The target, a DUF1987 domain-containing protein: MEKLKIKETTKTPSVSFDPEHGLFEIRGKSIPENSSGFYGPLIQYVEKYAGNPAARTVLSVRFEFFNTSSSNRIHALFKRFERIFLADRDVLIRWYCENSDDNMRDAGRDFKAILQVPFEIVEVDEL

The starting antibody Fv: VH: QVQLVQSGAEVKKPGASVKVSCKAFGYTLGGNIVHWVRQAPGQGLEWVGWISFNIGVTNYAQKFQGRVTMTRDTSISTAYMELSRLRSDDTAVYYCARQRERGFILDIWGQGTMVTVSS VL: DIQMTQSPSSVSASVGDRVTIACRASESIKKYLNWYQQRPGKAPQLLIYAASNLHSGVPSRFSGSGSGTDFTLTINSLQPEDFATYYCQQGKSSRLTFGGGTKLEIK

Backbone model:
Amino acid sequence: MEKLKIKETTKTPSVSFDPEHGLFEIRGKSIPENSSGFYGPLIQYVEKYAGNPAARTVLSVRFEFFNTSSSNRIHALFKRFERIFLADRDVLIRWYCENSDDNMRDAGRDFKAILQVPFEIVEVDEL
Amino acid sequence: QVQLVQSGAEVKKPGASVKVSCKAFGYTLGGNIVHWVRQAPGQGLEWVGWISFNIGVTNYAQKFQGRVTMTRDTSISTAYMELSRLRSDDTAVYYCARQRERGFILDIWGQGTMVTVSS
Amino acid sequence: DIQMTQSPSSVSASVGDRVTIACRASESIKKYLNWYQQRPGKAPQLLIYAASNLHSGVPSRFSGSGSGTDFTLTINSLQPEDFATYYCQQGKSSRLTFGGGTKLEIK
């Protein structure tokens, strides 16, 4: 399965998916005009990956900001990683937020509360 | 001392809509999921849906999909449930309840709001 | 959706009795099972979470057990205030479902 890389824009995050090593990263701002158009291919990619996942899968997300339409799509993406975990595979989601960003920390707590997949909130000085 | 306080009883005609509020006191709803659960007279508990308070993600029971809308106002720690195209079998007490931890554990409940739908 | 079946639908018992209430899920929910007590005219109250953990302030005469698909709520030495309806609820799926309830009545 080939790696997936998407460059960031002012409205969409960068994506770096490495299925061979089970390393998945999303970083930046998520305010796309078409959230389904941006996240749909990512969800489909993870669905295909789930057929033959790496021994350990780690999704790391570093959002500077995201809008409400992204929230629904990010949730759907997280649910696809959760499905891998529920099939008894090793999966972890890491949600990074700055120490001073109460809104992003609370958003991470919201996602953690509605998911069963291991979900770690990691507070840092700078993203 | 954490409380969820709901808006007062409502009497509606079939075809109308109702909007019930649920306000948190002694605690903010940040980092919480607010659930809505209804109970028709003499019947059991029926889950309607939830809204994640900060991120605004919603999830509705299939039966209510297309008729229910859950929203929130983070500035006043208040969640809302609106149910449209009311029918007589929507007559029930509507509860809001808080989930703070994983496991969909509803540890604090509002007092309930009676919604009566009659022609 | 995950279906939750409670039995019995009602039970009559005397003060001091030991009562057991069963809850069965249509698929494994591991230990993600919560119990609620609802006294007449009141909102439900959390009793037990994650199959066996007593919520704060719940008397030790209440206990929960089970995992997978089969769960039990037990009340040892029934008290007058325990006459209520009891509901199980699965917390594995984000689409919550409740059991049909068990009404506990005084004999």

The site centres on the target's helical stretch from Asp106 to Ile114 and the loop after it, Leu115 to Pro118, with Phe66, Ser71 and His75 alongside. Binder residues are marked VH or VL, and numbering is sequential along each chain. All structures and outcomes here are computed predictions, with nothing measured. Each variant is compared with the incumbent, the best design so far.

Would VH Q99R, in CDR-H3, be predicted to bind more weakly than the starting design, or more strongly?

Result: Far more weakly, by the prediction. VH Gln99 hydrogen-bonds to the backbone of target Ala113, whereas the arginine variant cannot be placed reliably on the target. A longer, charged side chain may not fit where the neutral amide sits.

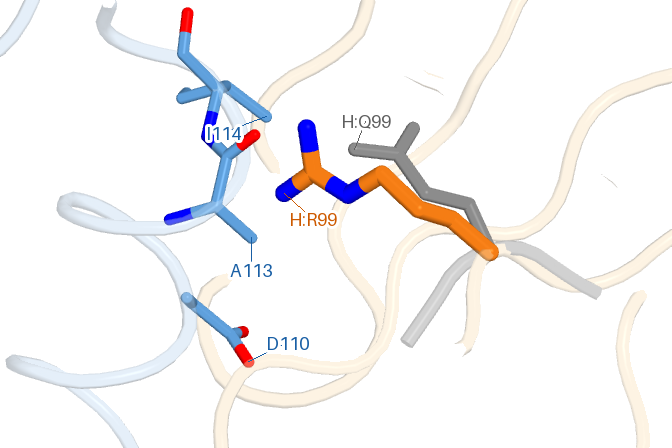
VH Q99R is overlaid on the starting pose near target Asp110, Ala113 and Ile114, with the old side chain gray, the new orange and the target blue. Here and below, any dashes link polar atoms that lie close in one sampled model; the text counts only contacts that most of the models share.

If VH I55W, in CDR-H2, were the only change, would computed binding remain the same?

Result: No, it is predicted to decrease. VH Ile55 nestles against target Phe66, Ala107, Asp110 and Phe111, a largely hydrophobic patch. Tryptophan loses Phe111, and although some contacts form elsewhere, VH Arg102 gives up its bonds to the backbone of target Lys112 and Leu115. The broad ring seems to shift the whole interface.

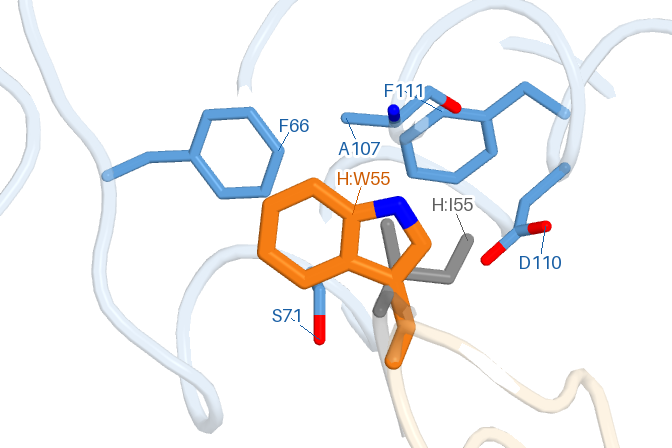
VH I55W is shown with target Phe66, Ala107, Asp110 and Phe111.

Would you expect VH N54R/Q99K to destabilise the complex?

Result: Yes, the complex is likely much destabilised. VH Asn54 lies against target Asp106 and Asp110, so arginine might seem a natural partner, yet no dependable binding mode emerges. The variant also puts a positive charge at VH 99 again, which may be the trouble, but the mutations cannot be separated.

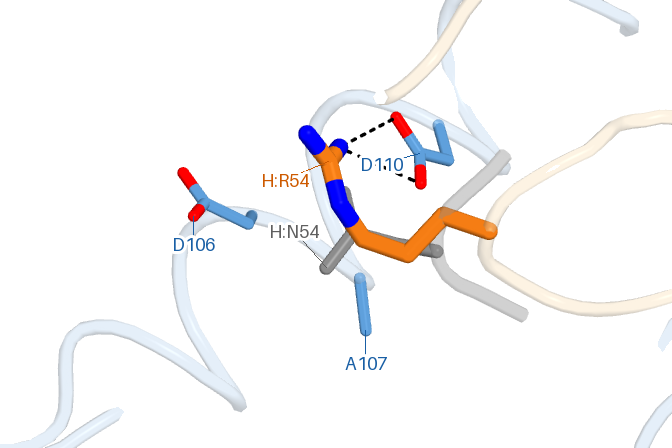
VH N54R is shown with target Asp106, Ala107 and Asp110.

Would VH I55F hurt how this binder sticks to the target?

Result: Yes, it is predicted to hurt badly. Phenylalanine could in principle pair with target Phe66 and Phe111, but the modelled complex is too uncertain to interpret. Both aromatic replacements trail isoleucine, suggesting that shape matters here. Size alone is no explanation, since the larger tryptophan does less harm.

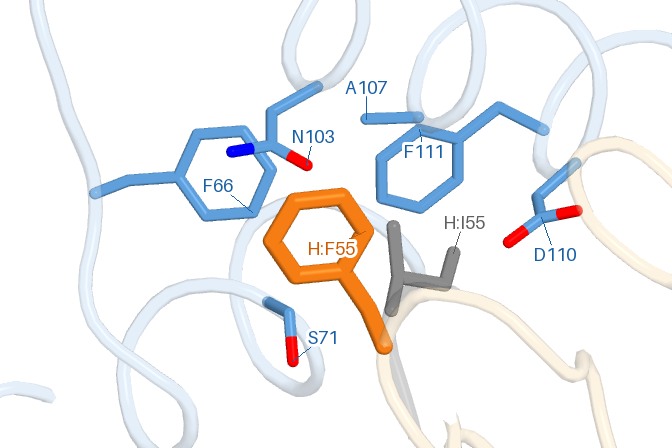
VH I55F is shown with target Phe66, Ser71, Ala107 and Phe111.

Would VH S52A, in CDR-H2, be expected to bind more weakly than the incumbent, or more strongly?

Result: Much more strongly, by the prediction, and it becomes the incumbent. Both side chains rest against target Asp110, but with alanine the backbone of VH Asn32 gains a hydrogen bond to that aspartate. Removing the hydroxyl plausibly lets the carboxylate settle among the binder's backbone groups.

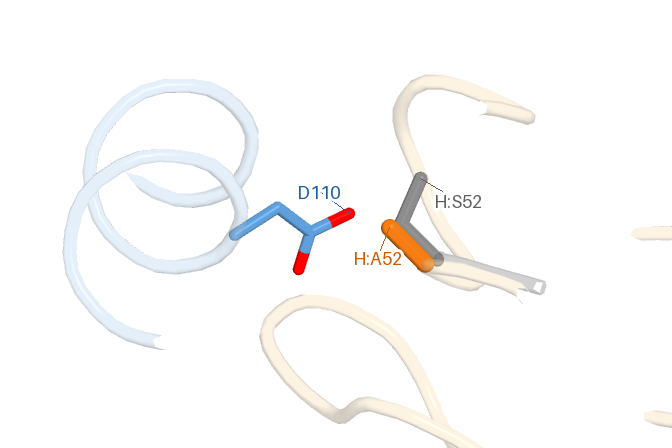
VH S52A is shown beside target Asp110.

If VL L96P, in CDR-L3, were the only difference from the incumbent, would predicted binding remain the same?

Result: Yes, it is expected to stay about the same. Neither residue makes lasting contact with the target, and the loop apparently tolerates proline's rigidity. Leucine stays.

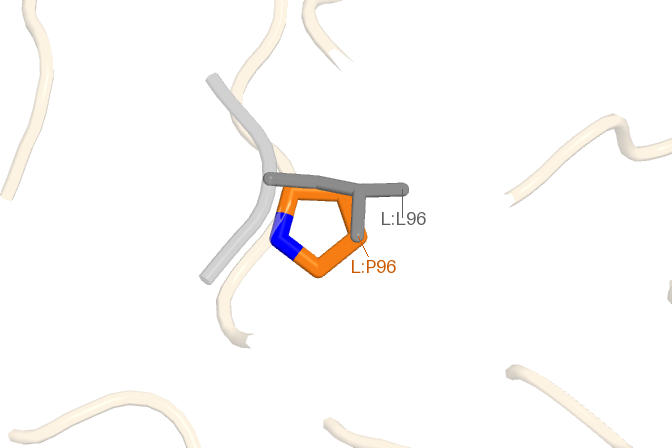
VL L96P is shown with no target residue close enough to draw.

Would you expect VL K92S, also in CDR-L3, to destabilise the complex?

Result: No, stability likely stays much the same. VL Lys92 hydrogen-bonds to target Gln116 through its own backbone, and serine does likewise, so the lysine side chain seems to add little. The mutation is not kept.

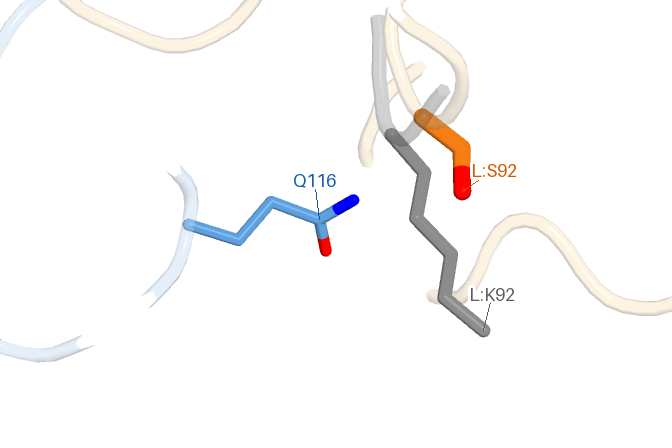
VL K92S is shown beside target Gln116.

Would VH I55V/V57H hurt the binder's hold on the target?

Result: Yes, it is predicted to hurt severely. In the incumbent, VH Ile55 covers the hydrophobic patch and VH Val57 meets target Ser71 and His75; the variant finds no convincing fit. Shortening one side chain while making its neighbour larger and more polar could spoil this packing, though either might be responsible.

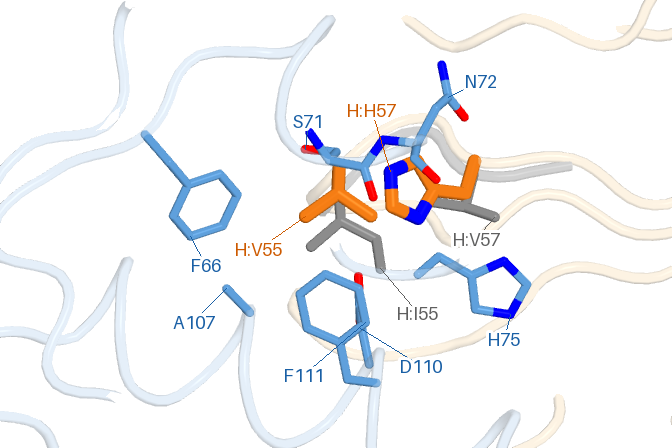
VH I55V/V57H is overlaid on the incumbent's pose near target Phe66, Ser71, His75 and Phe111.

Would VH V57I/R102S be predicted to bind more weakly than the incumbent, or more strongly?

Result: More weakly, as modelled. VH Arg102, in CDR-H3, hydrogen-bonds to the backbone of target Lys112, Leu115, Gln116 and Val117, while serine reaches only Lys112. VH Ile57 keeps valine's contacts and adds target Phe111, but the VH Ile55 backbone loses a bond to target Ser71. The lost arginine network is the likelier cause, though it is not isolated here.

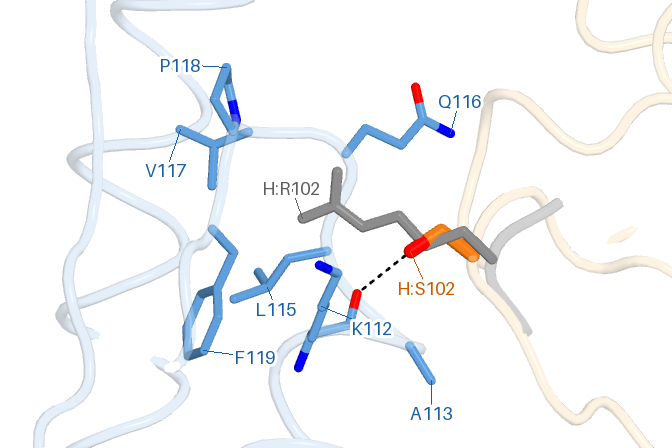
VH R102S is shown with target Lys112, Leu115, Gln116 and Val117.

If VH V57T were the only difference from the incumbent, would computed binding remain the same?

Result: No, it is predicted to fall sharply. Threonine keeps the contact with target His75 but loses Ser71. It has nearly valine's shape, with a hydroxyl replacing a methyl, so the penalty may come from burying a polar group without a partner.

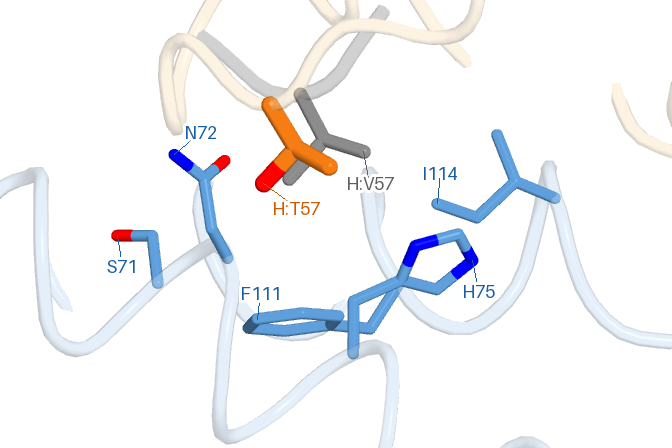
VH V57T is shown with target Ser71, His75 and Phe111.

Would you expect VH R102F/VL S93Q to destabilise the complex?

Result: Yes, the complex is likely greatly destabilised, and its geometry cannot be modelled with any assurance. VL Ser93 has no persistent contact with the target, so suspicion falls on VH 102, where phenylalanine cannot donate arginine's hydrogen bonds. A contribution from the VL mutation remains possible.

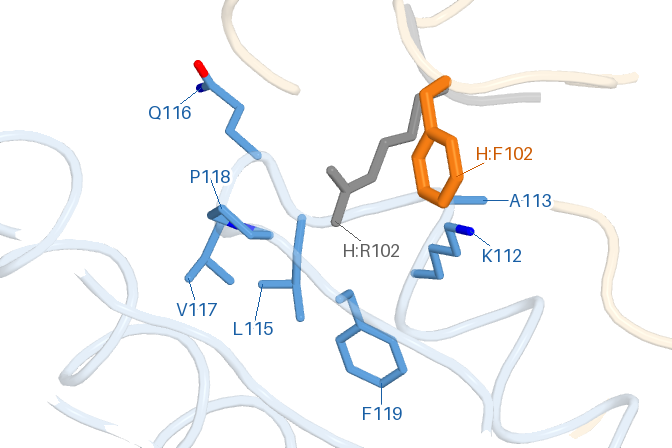
VH R102F is overlaid on the incumbent's pose near target Lys112, Leu115, Gln116 and Val117.

Would VH N54S/VL K30S hurt how this binder sticks?

Result: No, it is predicted to help, and both mutations join the incumbent. VH Ser54, like asparagine, touches target Asp106 and bonds to Asp110 through its backbone. VL 30, in CDR-L1, has no regular target partner before or after. The contacts do not explain the gain, and neither mutation can claim it alone.

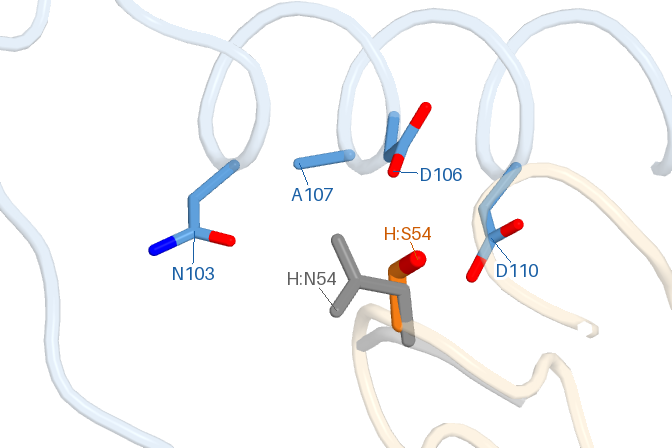
VH N54S is shown with target Asn103, Asp106 and Asp110.

Would VH F104M, in CDR-H3, be expected to bind more weakly than the incumbent, or more strongly?

Result: Probably neither; predicted binding is roughly equal. VH Phe104 only grazes target Ala113 and Ile114 in the incumbent, and methionine makes no consistent contact, so there seems little to lose. Phenylalanine stays.

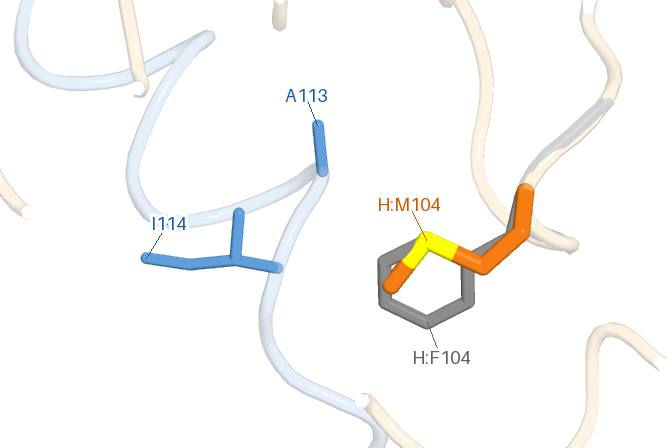
VH F104M is shown with target Ala113 and Ile114.

If VL K92Y were the only difference from the incumbent, would predicted binding remain the same?

Result: No, it is expected to increase, and the mutation is kept. Tyrosine preserves the backbone bond to target Gln116 and also lies against that residue, while VH Phe104 now presses on target Ile114. The ring probably supplies a packing surface that neither lysine nor serine offers.

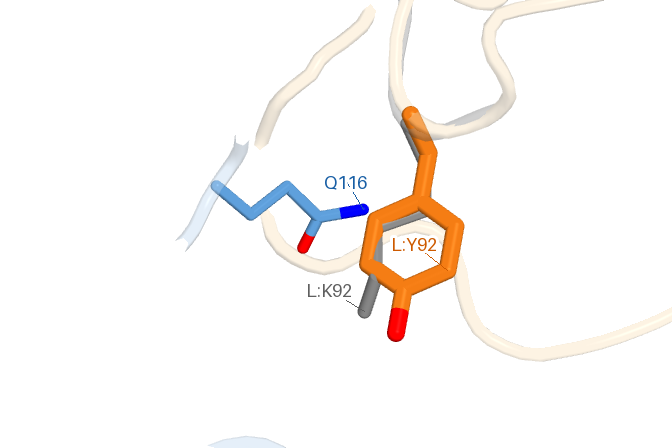
VL K92Y is shown beside target Gln116.

Would you expect VH R102Y to destabilise the complex?

Result: Yes, the complex is likely destabilised, so arginine stays. Tyrosine lies along target Ala113 to Gln116 and hydrogen-bonds to Gln116, but arginine's network with the target backbone is gone. The added packing apparently cannot replace a guanidinium group donating to several carbonyls at once.

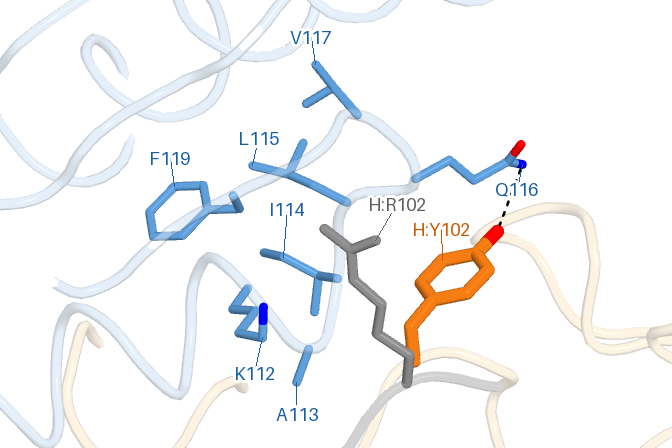
VH R102Y is shown with target Lys112, Ala113, Leu115 and Gln116.

The best design overall carries VH S52A/N54S and VL K30S/K92Y, and is predicted to bind far better than the start: VH: QVQLVQSGAEVKKPGASVKVSCKAFGYTLGGNIVHWVRQAPGQGLEWVGWIAFSIGVTNYAQKFQGRVTMTRDTSISTAYMELSRLRSDDTAVYYCARQRERGFILDIWGQGTMVTVSS VL: DIQMTQSPSSVSASVGDRVTIACRASESISKYLNWYQQRPGKAPQLLIYAASNLHSGVPSRFSGSGSGTDFTLTINSLQPEDFATYYCQQGYSSRLTFGGGTKLEIK

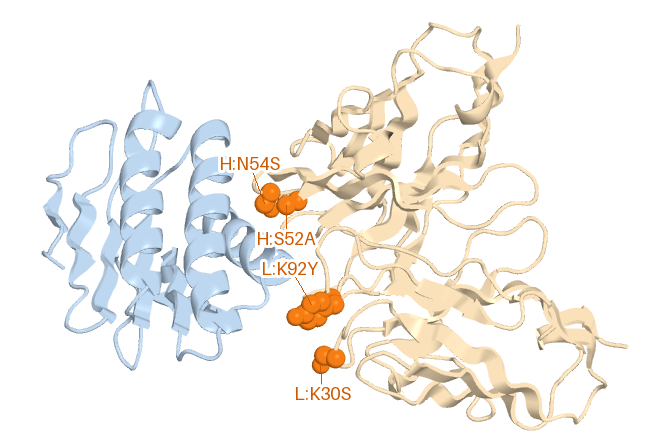
The whole final complex is shown with the target pale blue, the binder pale orange and the side chains that differ from the start as orange spheres.

What, then, does this target want from a binder? The predictions favor surrounding target Asp110 with backbone hydrogen bonds, here from VH 31, 32 and 53 to 55, with a small, nonpolar alanine at VH 52. Serine suits VH 54, although it is tested only alongside VL K30S. They also favor branched aliphatic side chains nearby: VH Ile55 against target Phe66 and Phe111, and VH Val57 against target Ser71 and His75.

Where the target helix ends, the predictions favor VH Gln99 and VH Arg102 as donors to its exposed backbone. VH Ile33 and VH Trp50 cover target Ile114, and tyrosine at VL 92 adds packing against target Gln116. The predictions argue against aromatics at VH 55, polar residues at VH 57, positive charge at VH 99 and giving up the arginine at VH 102.